Scientist: The target is a bacterial FadR family transcriptional regulator: MQFDEIMKSMEDSFEAGKTSEEEDSRLHITIAKATHNVIWLHMMHTIFDVMQEFLNLIWQKVYPDTEDRAILLKQHRGIVDAIKNSNSRDAYERMLEHLSFAEKKTLAFLSRNSVHELLP

The starting minibinder is: MKLKELIDKLEEFSDKVDDLAKEEYGDNYEDDADAWFKPGKEYAKSYLKKLKKLEKDEDGDFEEIITRVFVEFKKEVAKELVERLKK

Here is the predicted structure of the unmutated complex.
């Protein structure tokens, strides 16, 4: 299953001390594929393709230490396990928790590092 | 930033969405469209409109807004997944 390959890659990247931005994009694309809605799939591909450099920067700046990356790995594993067990409510709740965690960390970083300081 | 590129690529997709649906689901895809496909088309149009408004605003909180709207999209995808897994 594609989810198993993604999780193995995430685990390998974590053990190698690497960020998981590529595997994150693959996970969300695979989830969109699992909806069987071609619109969600192509939108997800397009957004990740265009915004990959920004998302890579965010992974590097927001998750520089192992603690946050371990939290993300645990969240991703929980989401995948819930999906594999067809536990749709658990999968959704875990996804919301993950997205809230990632959003909160990203917005806190952007607030502390003023976008105006990075843009003319 | 790549907002204009994202808008352009989503417009290209929007122009082809019916053709892509026919390729994926066959000529009878419209029989199921009201439950999942039509809401997806309307969401895609709304998302594109939101991005075009953001492009016109040269506000310094652009990265924050993009972060929020991408999270919103991922939540919508998760809602659709829940509907698919309820069996």
């Amino acid at each position: 299953m594609q989810f198993d390959e993604i999780m193995k890659s995430m685990e390998d990247s974590f053990e190698a001390g690497k960020t998981s931005e590529e595997e994150d994009s693959r996970l969300h694309i695979t989830i969109a594929k699992a909806t069987h809605n071609v619109i969600w799939l192509h939108m997800m591909h397009t957004i990740f393709d265009v915004m990959q450099e920004f998302l890579n920067l965010i992974w590097q700046k927001v998750y520089p230490d192992t603690e946050d990356r371990a939290i993300l790995l645990k969240q991703h594993r929980g989401i995948v396990d819930a999906i594999k067990n067809s536990n749709s409510r658990d999968a959704y709740e875990r996804m919301l928790e993950h997205l809230s965690f990632a959003e909160k960390k990203t917005l806190a970083f952007l607030s502390r590092n003023s976008v105006h300081e990075l843009l003319p | 930033m790549k907002l204009k590129e994202l808008i352009d690529k989503l417009e290209e997709f929007s122009d082809k969405v019916d053709d892509l649906a026919k390729e994926e689901y066959g000529d009878n895809y419209e029989d199921d469209a009201d439950a999942w496909f039509k809401p997806g088309k309307e969401y895609a149009k709304s998302y594109l409109k939101k991005l075009k408004k953001l492009e016109k605003d040269e506000d310094g909180d652009f990265e924050e807004i993009i972060t929020r709207v991408f999270v919103e999209f991922k939540k919508e995808v998760a809602k659709e997944l829940v509907e698919r897994l309820k069996k």

Colleague: All structures and changes in binding here are computed, not measured.

Scientist: Binder F73 sits against target W40, M43, M44 and I47. True or false: F73->E changes predicted binding very little.

Colleague: False; it deteriorates sharply. Glutamate reaches only M44 and I47, and burying a charge among hydrophobic side chains is probably costly.

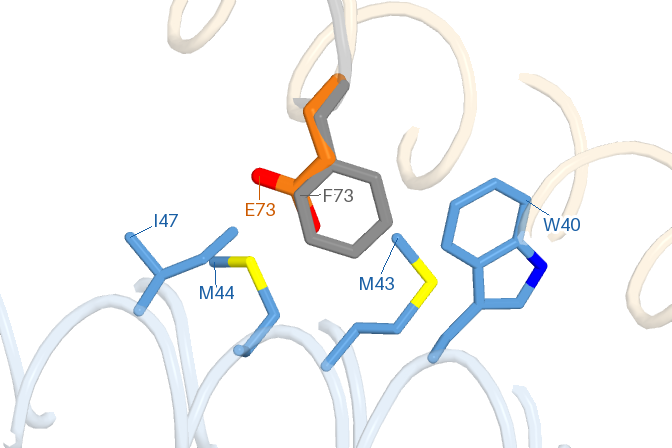
F73->E beside W40, M43, M44 and I47, with the old side chain gray, the new one orange and target residues blue. Throughout, dashed lines are the polar contacts of just the one model drawn; the text counts only contacts that most of the models share.

Scientist: Binder E63 touches target F54, L110 and V115. Does E63->M improve predicted binding?

Colleague: No, it's roughly neutral. Methionine keeps F54 and V115 but loses L110, so a greasier side chain alone seems insufficient. The starting design remains the baseline, which only an improvement replaces.

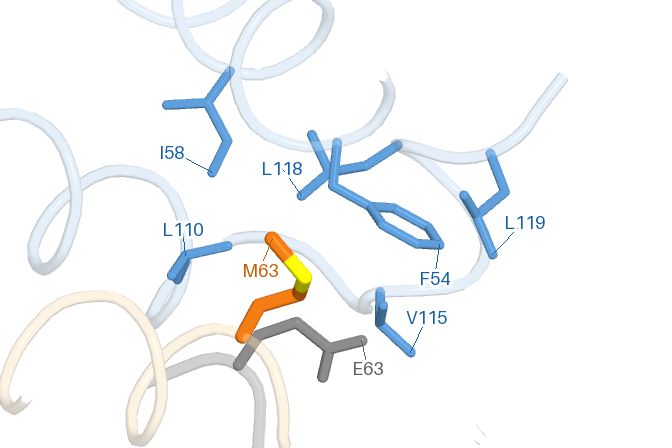
E63->M near target F54, L110 and V115.

Scientist: How's modelled binding affected by K79->Y, where the lysine lies against target Y92?

Colleague: It isn't, really. Tyrosine meets the same partner, and pairing the rings apparently adds little.

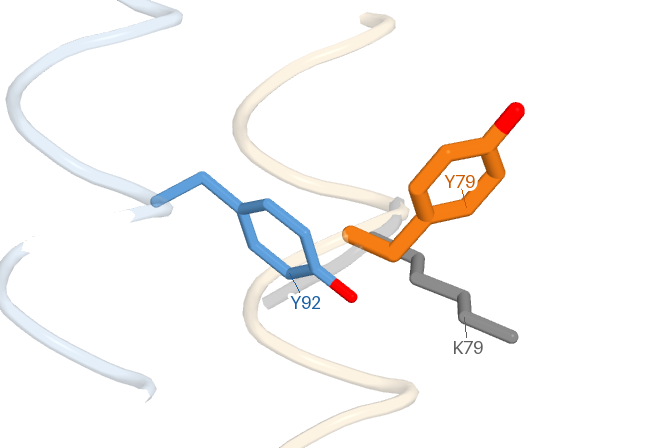
K79->Y beside target Y92.

Scientist: Binder F37 contacts target I39, E64 contacts target L107, and K86 grazes target S88. Should F37->L, E64->L and K86->G together be considered a gain-of-binding variant?

Colleague: No, predicted binding is neutral. L64 adds target L110, while binder W36 loses a backbone hydrogen bond to target N37. Gains and losses may cancel.

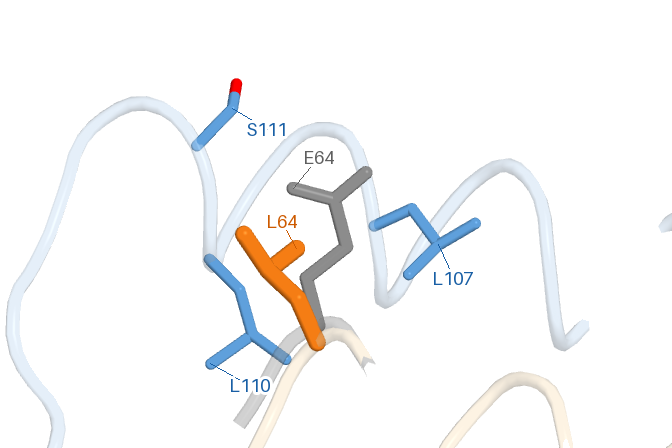
E64->L near target L107 and L110.

Scientist: Binder F13 rests on target I39, H42 and M43. With F13->L, would binding be expected to suffer?

Colleague: No, it would actually improve, and this becomes the baseline. Leucine keeps H42 and M43 but gives up I39. A smaller hydrophobic side chain may fit more comfortably here.

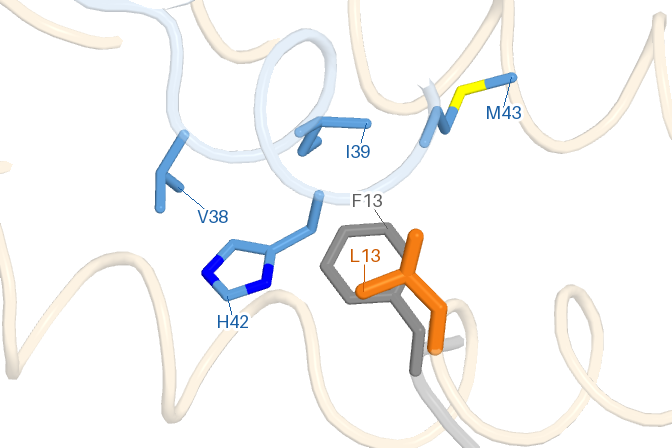
F13->L beside target I39, H42 and M43.

Scientist: Binder R84 hydrogen-bonds to the backbone of target T35 and touches target H36. True or false: R84->H leaves predicted binding much like the baseline's.

Colleague: True. Histidine loses the bond and only brushes target A34 and T35, suggesting that bond contributes little.

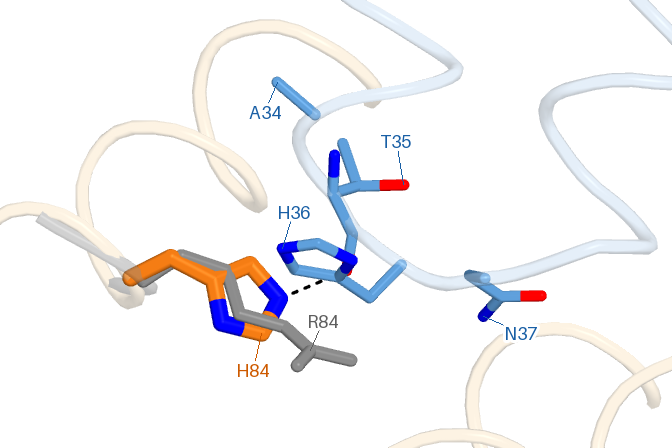
R84->H near target A34, T35 and H36.

Scientist: On the target, binder E63 now touches F54, L110, V115 and L119; E64 touches L107 and L110; and L81 touches I31, A34 and I83. Do E63->K, E64->M and L81->F improve predicted binding?

Colleague: No, they're roughly neutral. All those contacts persist except V115. Even reversing the charge at 63 is tolerated in this combination, perhaps because its neighbours are uncharged.

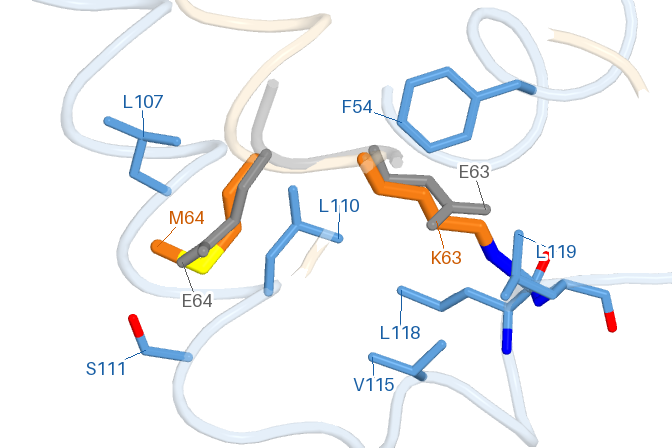
E63->K and E64->M near target F54, L107 and L110.

Scientist: Binder L13 meets target H42 and M43, R68 meets target L107, and V77 meets target I31, A32, W40 and M44. How's modelled binding affected by L13->F, R68->D and V77->I?

Colleague: Negatively. D68 puts a negative charge near target E103, I77 loses M44, and F13 undoes the earlier gain. Any of these could contribute.

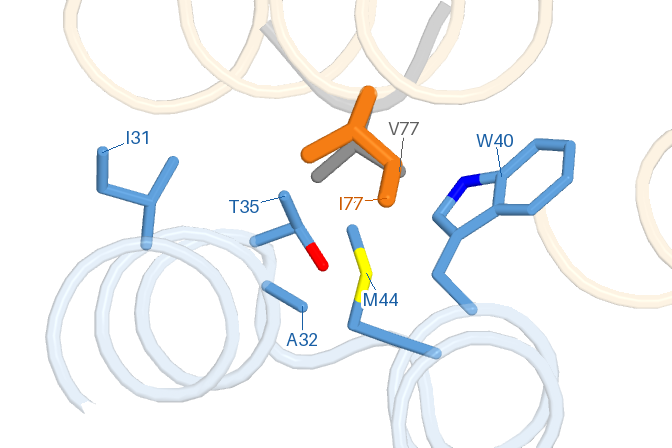
V77->I among target I31, A32, W40 and M44.

Scientist: Binder E5 touches target V50, E63 lies in the target's F54 patch, and V82 touches target S88 and Y92. Should E5->D, E63->H and V82->A count as a gain-of-binding variant?

Colleague: Yes, it gains predicted binding, and all three swaps enter the baseline. D5 has no lasting contact, H63 touches target F54, L110 and V115, and A82 keeps S88. The contacts don't explain the gain, and no single swap can be credited.

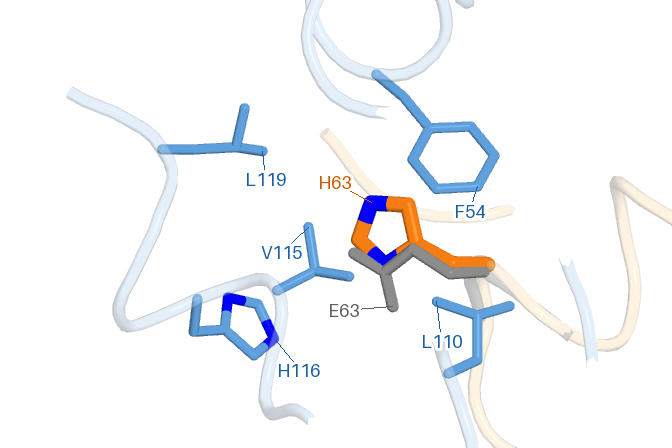
E63->H near target F54, L110 and V115.

Scientist: Binder F73 still spans target W40, M43, M44 and I47. With F73->L, would predicted binding suffer?

Colleague: Yes, it would. Leucine retains three partners but misses I47. Taken with the glutamate result, this suggests the site needs both hydrophobicity and the ring's bulk.

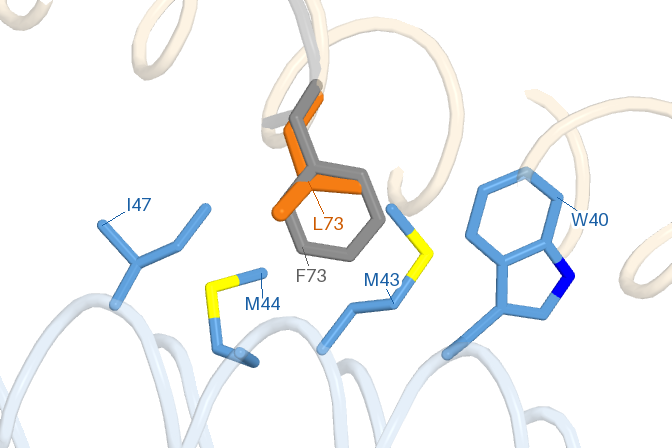
F73->L beside target W40, M43, M44 and I47.

Scientist: Binder E64 touches target L107, K74 touches target H28, M44 and L99, and E76 touches target W40. True or false: E64->R, K74->E and E76->R change predicted binding very little.

Colleague: True. E74 forms a hydrogen bond to H28 and R76 stays on W40, but R64 only skims L107. The new bond brings no net gain in this combination.

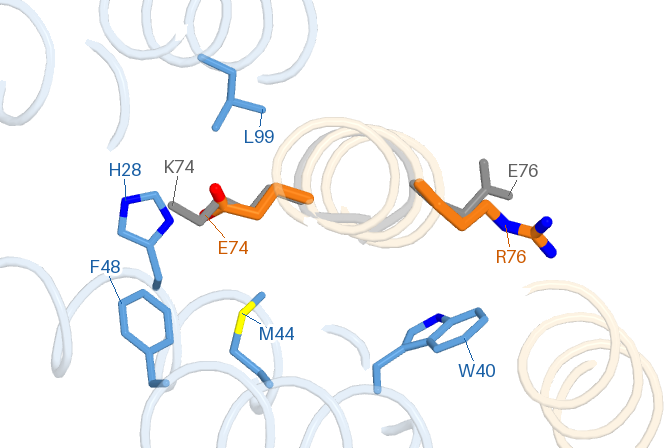
K74->E and E76->R near target H28, W40, M44 and L99.

Scientist: Binder A44 hardly reaches target I39 and M43. Does A44->L improve predicted binding?

Colleague: Yes, and it joins the baseline. Leucine settles against both, probably filling hydrophobic space that alanine leaves empty.

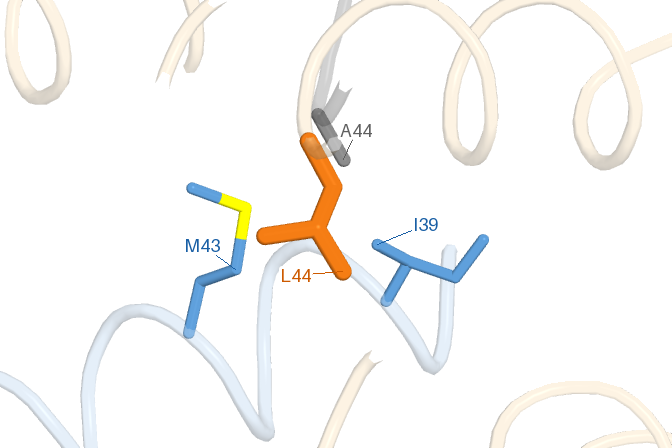
A44->L beside target I39 and M43.

Scientist: Binder L20 contacts target H42, V71 contacts target E103, and L85 contacts target S88. How's modelled binding affected by L20->E, V71->A and L85->V?

Colleague: Negatively. E20 gains a hydrogen bond to H42 and V85 adds target S86, but A71 scarcely reaches E103. Lost hydrophobic bulk may outweigh the new bond, though the swaps can't be separated.

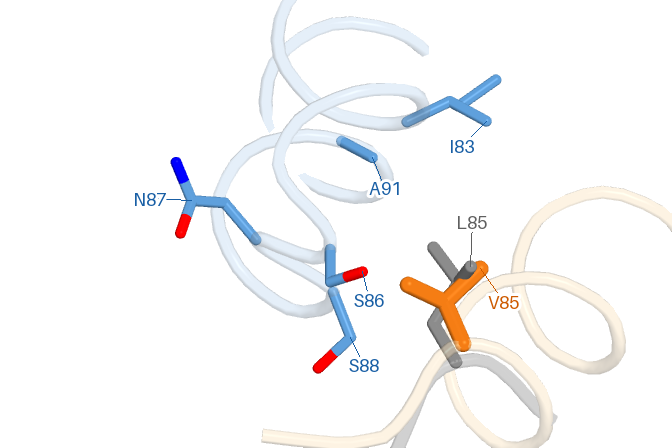
L85->V near target S86 and S88.

Scientist: Binder D5 has no regular partner, A78 faces target Y92 and M95, and E80 touches target T35 and W40. Should D5->N, A78->D and E80->P be considered a gain-of-binding variant?

Colleague: No, the predicted loss is large. N5 just brushes target V50, D78 presses a charge against Y92 and M95, and P80 loses T35. Charge burial and a proline disrupting the binder's third helix are both plausible causes.

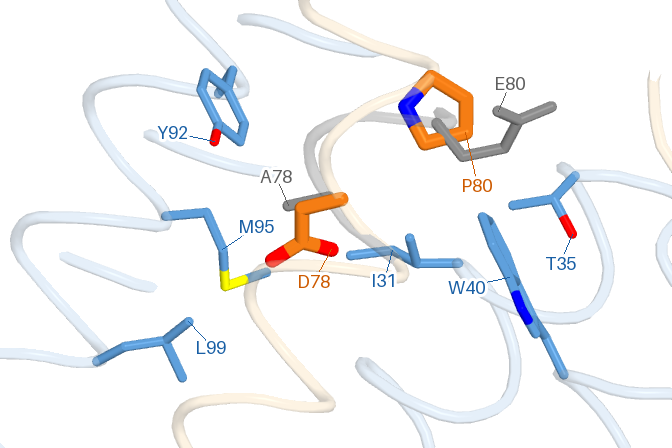
A78->D and E80->P near target T35, W40, Y92 and M95.

Scientist: Binder F62 makes no consistent target contact. With F62->L, would predicted binding suffer?

Colleague: No, it would hold steady. Leucine makes none either, so the position seems peripheral.

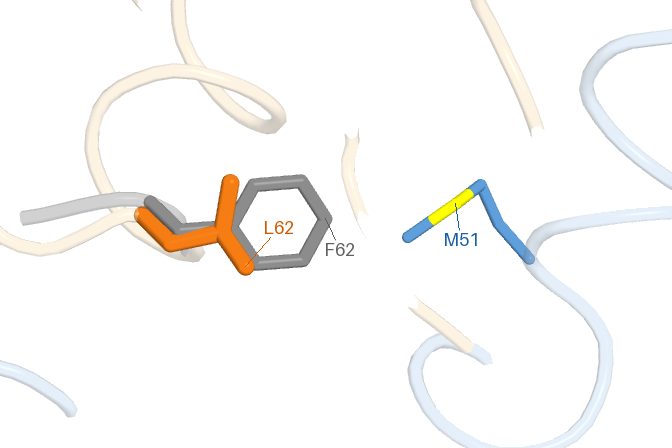
F62->L with target M51.

Scientist: Binder R68 touches target L107, F70 touches target M44, I47 and F48, and R84 bonds to the target's T35 backbone. True or false: R68->K, F70->L and R84->K hardly change predicted binding.

Colleague: True. The lysines preserve the positive charges, the L107 contact and the bond, which may explain their tolerance. L70 keeps I47 and trades the others for target L55.

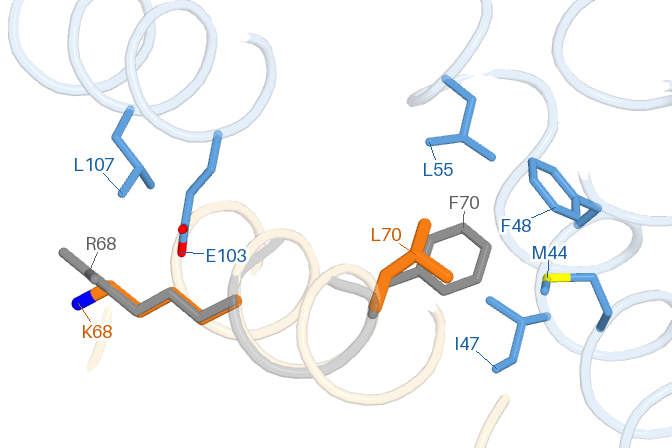
F70->L and R68->K near target I47, L55 and L107.

Scientist: Binder D5 still lacks a firm partner. Does D5->E improve predicted binding?

Colleague: No, it's roughly neutral, although glutamate regains target V50. That suggests the earlier three-swap gain owes more to position 63, 82 or both.

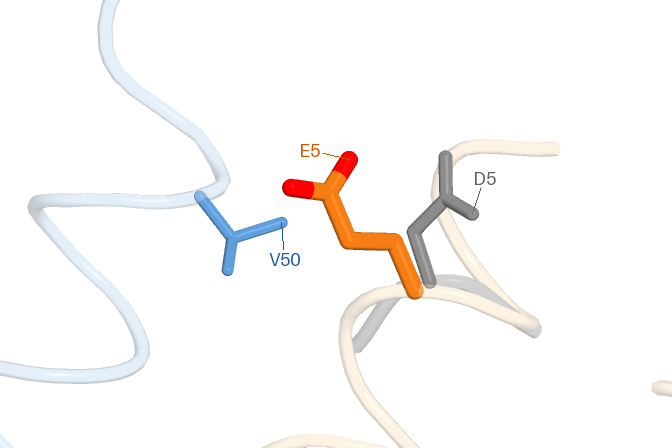
D5->E beside target V50.

Scientist: How's modelled binding affected by F70->L alone, given the ring's contacts with target M44, I47 and F48?

Colleague: It isn't, really. Leucine retains only I47, so this ring appears more dispensable than binder F73.

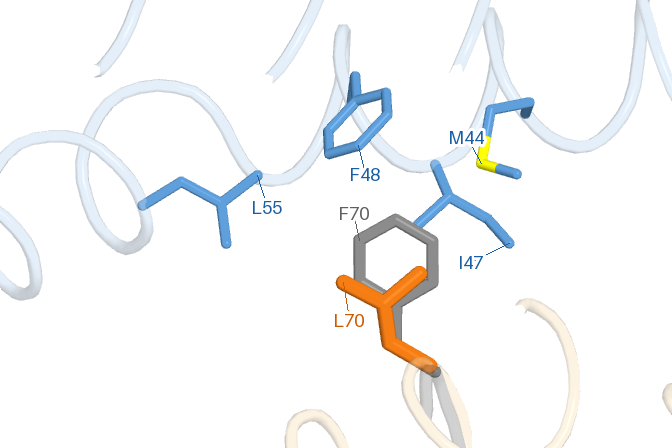
F70->L near target M44, I47 and F48.

Scientist: Which design is best overall?

Colleague: The one carrying E5->D, F13->L, A44->L, E63->H and V82->A, with predicted binding far better than the start's: MKLKDLIDKLEELSDKVDDLAKEEYGDNYEDDADAWFKPGKEYLKSYLKKLKKLEKDEDGDFHEIITRVFVEFKKEVAKELAERLKK

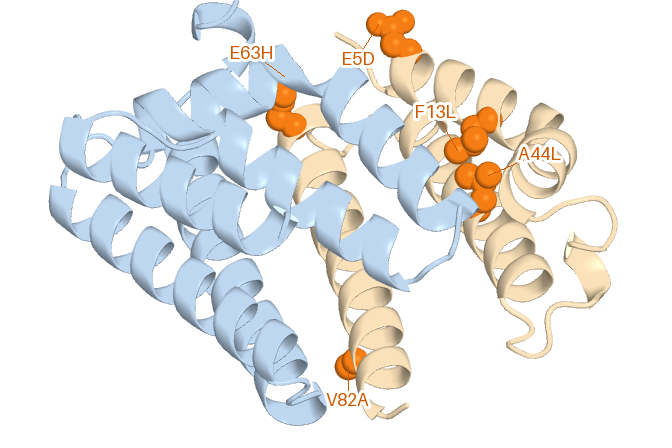
The final complex, target pale blue and binder pale orange, with changed side chains as orange spheres.

Scientist: What does this target want from a binder?

Colleague: The predictions favor well-fitted hydrophobic side chains around target I39, W40, M43, M44 and I47. Binder position 73 prefers phenylalanine, while leucine beats phenylalanine at 13 and alanine at 44. The binder's third helix carries much of the remaining interface, with V77 and L81 against target I31 and A78 against target Y92 and M95. H63 and A82 are favored, though only as part of a combined change. Binder positions 62, 70, 79 and 84 tolerate the replacements tried, and new hydrogen bonds guarantee nothing.

The predictions argue against charging or shrinking binder F73. Less certainly, since these come from combined swaps, they disfavor aspartate at 68 or 78, proline at 80, and trimming hydrophobic bulk at 20, 71 and 85.